Client: The target is the bacterial DNA-binding transcriptional regulator BolA: MIKDKIEEKLKTEISSRFVEVINESPNHNVPDGAESHFKVTVVSDEFENLRPVQRHQLIYKVLSDEMKLIHAIAIHPFTKTEWESNNQSSSDSPDCLGGSS

The starting nanobody is: DVQLVESGGGLVQAGGSLRLSCAASGFTSSNAYMYWGRQAPGKGREWVSGIDLREGDIAYASSVKGRFTISRDNAKNTLYLQMNNLKPEDTALYYCARVDYDSEGFEYWGQGTQVTVSS

Backbone model:
């Protein structure tokens, strides 16, 4: 419910390539069914000209209503390039790396 | 035993100034961002100003730019918000927060300090 609202607002208000919202409340000492701890990943070209503080500012502005309902959030804003670089070494290694390894 | 404790709030007339402080303790890394947020009754949380503790990058919400100044004292592990030319619209609970990269980017929030601006 809160998870879905966070996801919807991020997809709607940011021109995003990818949004992932994980309810981590079950991993914390909280009541069953709680929606209080979230990890959020957003991949967007809108971040290309923004420094990290500004990316946080943008996401916080989008989620201003939801922020007052939750206890904890972790925000991971990436550009497409940054997102692909985090996965580069696991899938696209050149042939020469296979020989030295 | 991480802690953020805000102080310096109060009642002030429009056009006045206040300086908020946020004493931080229990944090062991400088790989973090700190910011001030505020919440008026019946409204969402508004991000006000932030600072990157490593790089020193600073940003302000458009509603406070030119009136508020964020700063820090690393020796005292304290974040400040100098608020000038205060308006009734600035009335809110002001809290500091810390985003710690070494803790998977989770935010830690203080209890807040009340600022009330009378017309």
């Amino acid at each position: 419910m809160i998870k879905d609202k966070i996801e919807e607002k991020l997809k709607t208000e940011i021109s995003s390539r990818f949004v992932e919202v994980i309810n981590e409340s079950p991993n914390h000492n909280v009541p069953d069914g709680a929606e209080s701890h979230f990890k959020v990943t957003v991949v967007s070209d809108e971040f290309e000209n923004l420094r990290p503080v500004q990316r946080h500012q943008l996401i916080y502005k989008v989620l201003s209503d939801e922020m007052k309902l939750i206890h904890a959030i972790a925000i991971h804003p990436f550009t497409k390039t940054e997102w692909e670089s985090n996965n580069q070494s696991s899938s696209d290694s050149p042939d020469c790396l296979g020989g030295s390894s | 035993d991480v802690q953020l404790v805000e102080s310096g709030g109060g009642l002030v007339q429009a056009g006045g100034s206040l300086r908020l402080s946020c004493a931080a303790s229990g944090f062991t890394s400088s790989n973090a961002y700190m910011y001030w947020g505020r919440q008026a009754p019946g409204k969402g949380r508004e991000w006000v100003s932030g600072i990157d503790l490593r790089e020193g990058d600073i940003a302000y919400a458009s509603s406070v730019k030119g009136r508020f100044t964020i700063s820090r004292d690393n020796a005292k592990n304290t974040l400040y918000l100098q608020m000038n030319n205060l308006k009734p619209e600035d009335t809110a609970l002001y809290y500091c927060a810390r985003v710690d990269y070494d803790s998977e980017g989770f935010e830690y929030w203080g209890q807040g300090t009340q600022v009330t601006v009378s017309s």

Consultant: All structures and binding effects here are computed predictions, not experimental findings.

Client: Say whether Y35M/E55Y in the nanobody raises binding.

Consultant: It doesn't; predicted binding falls sharply. In CDR1, Y35 rests against BolA's helical H56 and Y60, while E55 in CDR2 has no steady partner. The mutant has no reliable pose, so blaming the lost ring is only an inference.

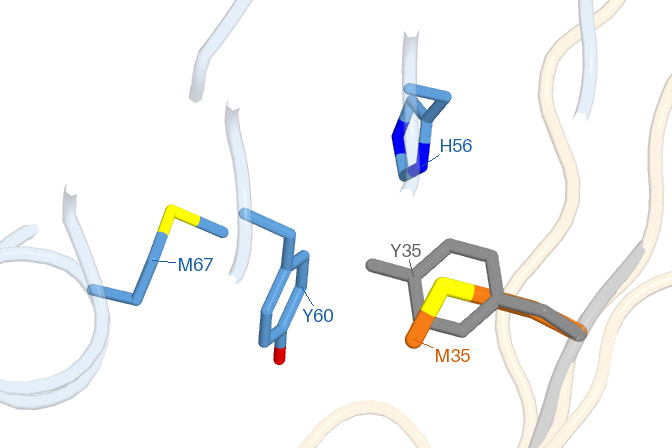
Y35M overlaid on the parent's pose near target H56, Y60 and M67, with the old side chain gray, the new orange and target residues blue. Throughout, dashed lines are the polar contacts of just the one model drawn; only those that persist from model to model count as bonds in the text.

Client: Does Y33W/D52R do anything to binding at all?

Consultant: Yes, it is predicted to weaken it greatly. Binder Y33 packs against target V53, which binder D52 grazes. Two larger side chains may crowd that spot, though the mutant cannot be placed confidently.

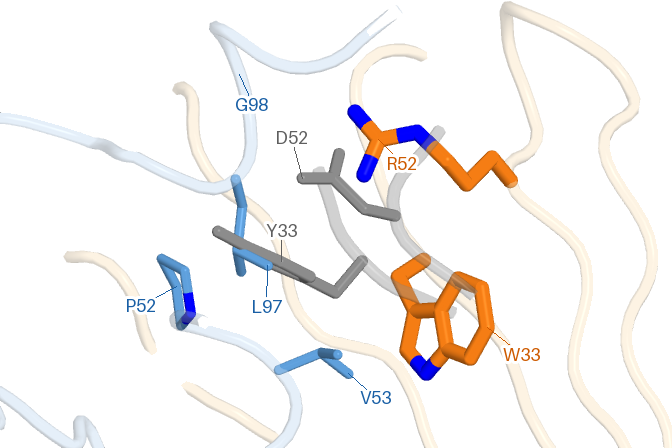
Y33W/D52R beside target P52 and V53.

Client: Does E55D/E104D make this a weaker binder?

Consultant: No, a stronger one in the model, and it becomes the parent. Binder position 55 still lacks a steady contact. In CDR3, the shorter D104 loses the salt bridge to target K39, keeps a backbone hydrogen bond to target H76 and stays near BolA's like-charged E24. These contacts don't explain the gain.

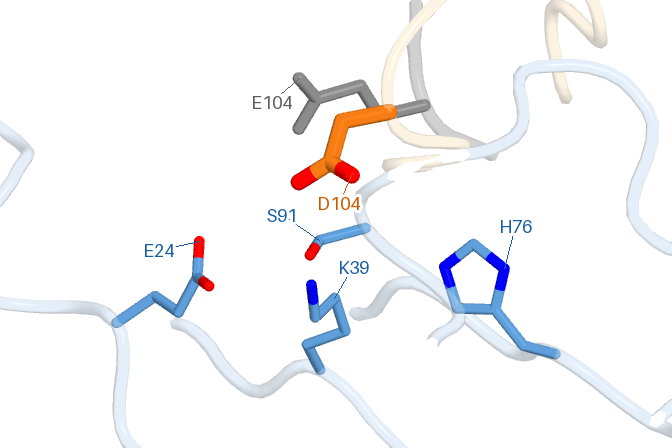
E104D with target E24, K39 and H76.

Client: Say whether G105K/E107Y raises binding.

Consultant: It doesn't; modelled binding drops steeply, with no dependable pose. Binder E107 pairs backbone to backbone with target I73, and binder G105 skims the same strand. Bulkier residues may disrupt that close pairing.

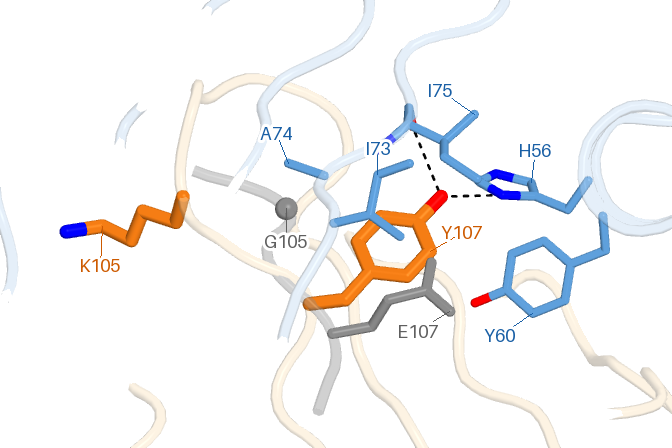
G105K/E107Y near target H56, I73, A74 and I75.

Client: Does Y35L/F106K affect binding at all?

Consultant: Yes, predicted binding is far weaker, and the placement uncertain. The mutant gives up Y35's ring against target Y60 and F106's against target E24, H37, F38 and A72 through A74. A charged lysine probably suits that partly nonpolar patch poorly.

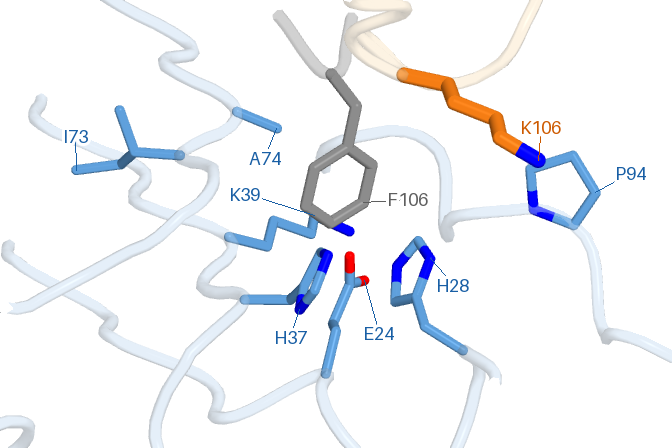
F106K among target E24, H37, I73 and A74.

Client: Does R54Q/D55Y make the binder weaker?

Consultant: Yes, much weaker by prediction, with no convincing pose. Binder R54 only brushes target P52, and binder D55 has no regular partner, so the contacts leave this unexplained.

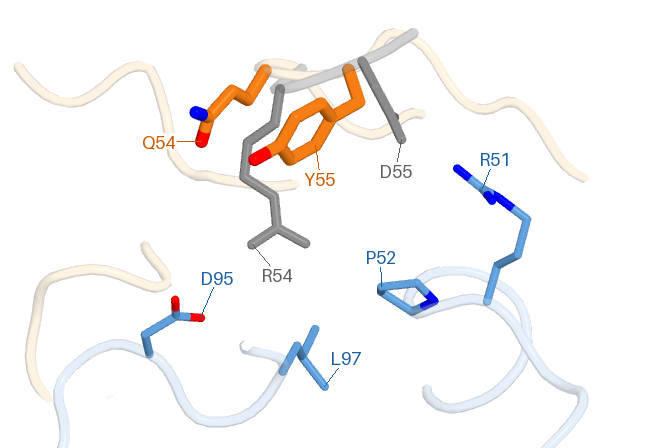
R54Q/D55Y overlaid on the parent's pose near target R51 and P52.

Client: Say whether Y35F/Y101H raises binding.

Consultant: It doesn't; it lowers computed binding. F35 packs against target H56 and Y60 despite lacking the hydroxyl, while H101 loses a faint touch on target P52. Binder R45, Y108 and W109 also shed contacts. Either mutation could be responsible.

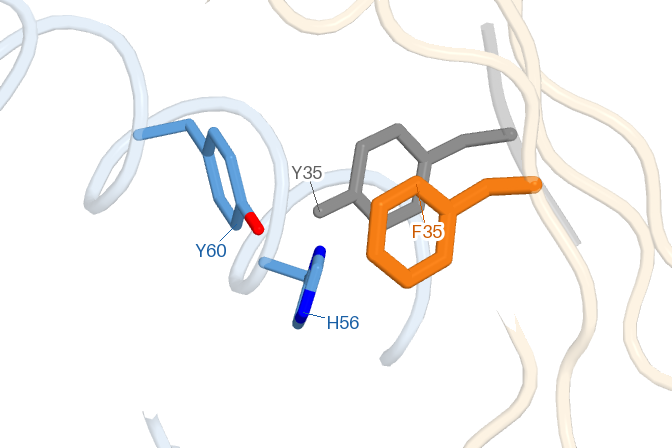
Y35F beside target H56 and Y60.

Client: Does Y33M/R54E do anything to binding?

Consultant: Yes, it strengthens predicted binding, and this mutant becomes the parent. M33 keeps tyrosine's packing against target V53 and H56, while E54 no longer grazes target P52. The binder's own Y60 gains a backbone hydrogen bond to target Q57, and binder D104 leaves target E24, though binder Y108 and W109 lose target A72. Flexible methionine may fit the helix better, but the credit can't be divided.

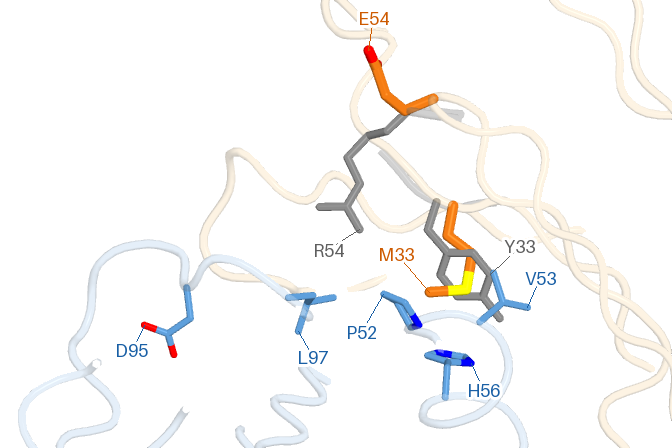
Y33M/R54E with target P52, V53 and H56.

Client: Does D102F/F106V make it a weaker binder?

Consultant: Yes, far weaker in the model. F102 finds no steady partner where aspartate skimmed target P94. V106 only just reaches target I73 and A74, suggesting that valine is too small for the patch phenylalanine covers.

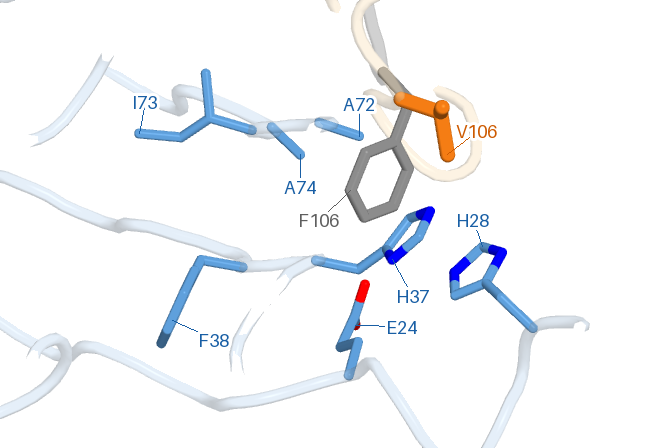
F106V facing target H37, F38, I73 and A74.

Client: Say whether G50P/F106L raises binding.

Consultant: It doesn't; expected binding falls heavily, and no trustworthy pose emerges. Leucine may not match F106's broad, flat packing, and proline could strain CDR2 where G50 lightly touches target V53.

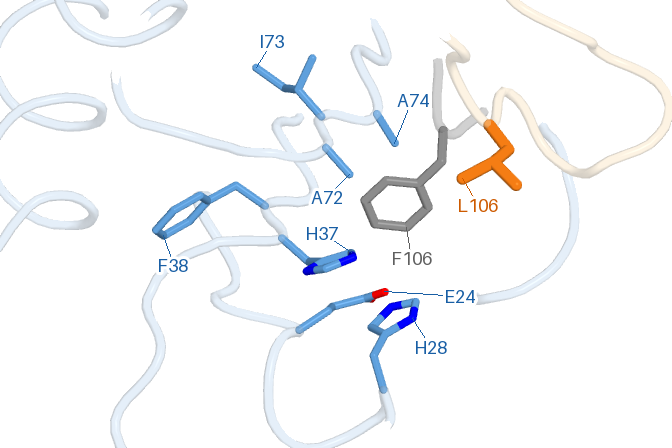
F106L overlaid on the parent's pose near target H37, F38, I73 and A74.

Client: Does Y35H/Y101F change binding at all?

Consultant: Yes, it weakens modelled binding. F101 packs against target P52 and H56, improving on tyrosine's glancing contacts, but H35 loses target H56 and hardly reaches target Y60. Binder R45 also loses packing, and binder E107 its hydrogen bond to target H56. The losses seem to outweigh the gain.

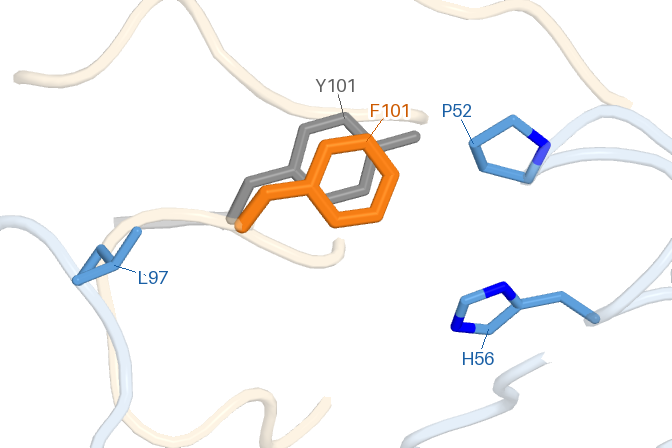
Y101F beside target P52 and H56.

Client: Does D55E/D104E make the binder weaker?

Consultant: No, it is predicted to be stronger, and becomes the parent. E55 gives up the salt bridge that D55 now makes with target R51. E104's backbone hydrogen bond goes to target K39 rather than H76, and binder W109 regains target A72. This reverses an earlier favorable pair, so the preference may depend on Y33M/R54E or reflect variation between predictions.

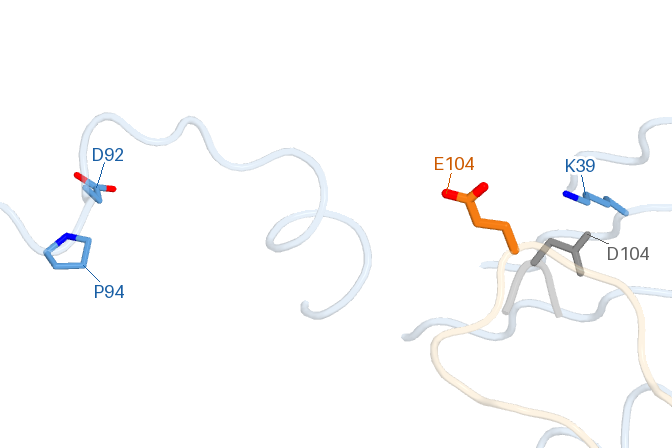
D104E near target K39, D92 and P94.

Client: Say whether I58R/A59I raises binding.

Consultant: It doesn't; it lowers predicted binding greatly. R58, like the isoleucine, has no steady partner. I59 packs against target V53 and Q54, which alanine only grazes, but binder Y60 loses its backbone bond to target Q57. The added bulk may displace this stretch.

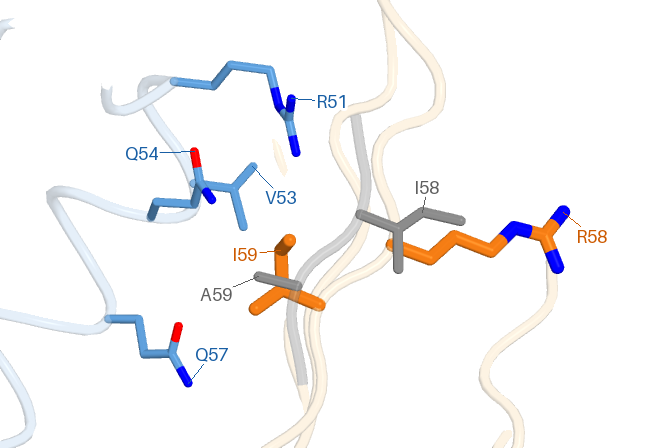
I58R/A59I with target V53, Q54 and Q57.

Client: Does M33W/I58K do anything to binding?

Consultant: Yes, computed binding is much weaker, without a reliable pose. Binder M33 fits against target P52, V53 and H56, where tryptophan may again be too large. Binder I58 has no lasting target contact, but a charge there could also matter.

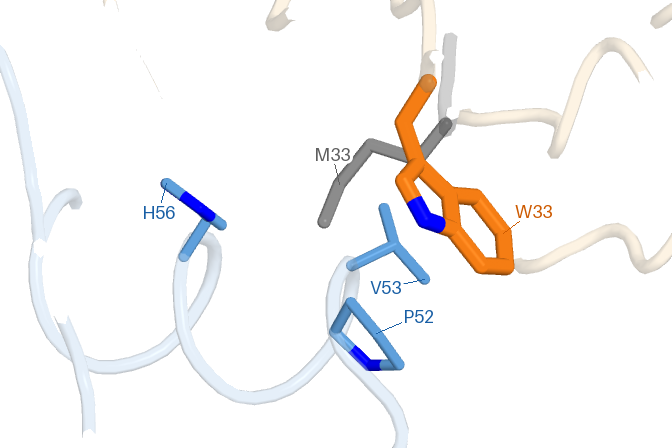
M33W beside target P52, V53 and H56.

Client: Does I51D/E107N make this a weaker binder?

Consultant: Yes, far weaker by prediction. N107 hydrogen-bonds to the backbone of target I73, but lacks glutamate's packing and its bond to target H56. Binder Y35 and W47 lose their hold on that histidine too. D51 still brushes target V53, though its charge may unsettle a normally buried position.

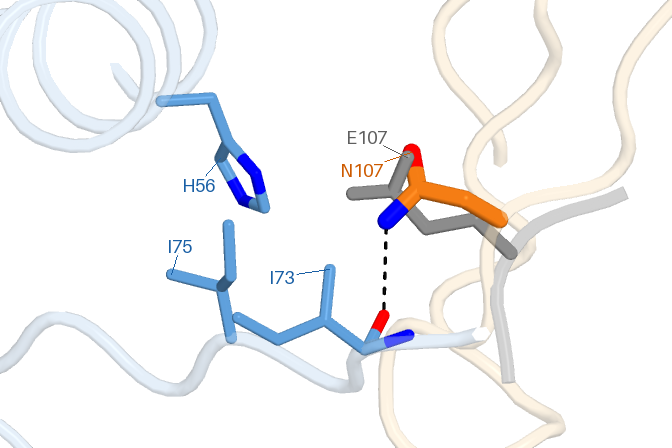
E107N with target H56, I73 and I75.

Client: Say whether M33I/I58D raises binding.

Consultant: It doesn't; modelled binding drops sharply. I33 keeps methionine's partners, and D58 just reaches target V53. Binder V99 gains packing and binder E104 a salt bridge, but binder Y35, W47 and E107 all lose interactions with target H56, which may be the greater cost.

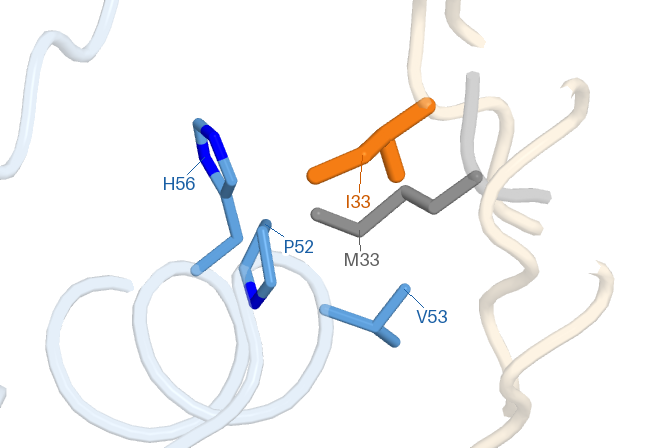
M33I against target P52, V53 and H56.

Client: Does Y35R/I58V affect binding at all?

Consultant: Yes, it is predicted to weaken it severely. R35 packs and hydrogen-bonds with target Y60 but loses target H56, while V58 skims target V53 and Q54. Binder R45 lets go of target Y60, S64 and K68, so the new arginine may disturb the framework's seating.

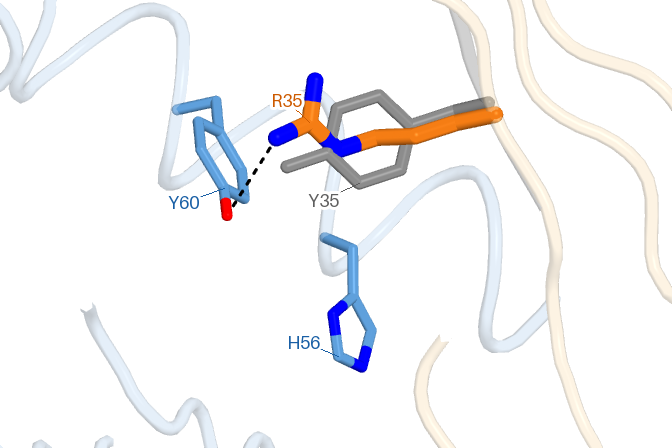
Y35R beside target H56 and Y60.

Client: Which design ranks highest overall?

Consultant: The parent left by D55E/D104E, predicted to bind far better than the start while differing from it only by Y33M/R54E: DVQLVESGGGLVQAGGSLRLSCAASGFTSSNAMMYWGRQAPGKGREWVSGIDLEEGDIAYASSVKGRFTISRDNAKNTLYLQMNNLKPEDTALYYCARVDYDSEGFEYWGQGTQVTVSS

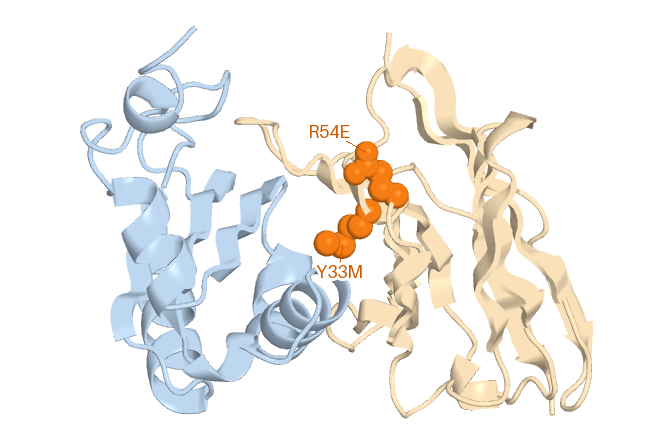
The final complex, with BolA pale blue, the nanobody pale orange and the Y33M/R54E side chains as orange spheres.

Client: What does BolA want from a binder?

Consultant: The predictions favor covering both its helical face and its strands. Against the helices, they favor flexible, nonpolar methionine at binder position 33, in company with E54, and tyrosine at 35. The binder's R45, W47, Y60 and Y95 add framework contacts, and its D57 forms a salt bridge with target R51. Along the strands, they favor aromatic F106 and W109 in the binder, with E107 linking target I73 and H56.

They disfavor tryptophan at binder position 33, smaller or charged residues at 106, and the replacements tried at 35, 58 and 107, although every mutation comes paired, so individual blame is uncertain. Above all, they argue against gaining a new contact at the expense of those around target H56 and Y60.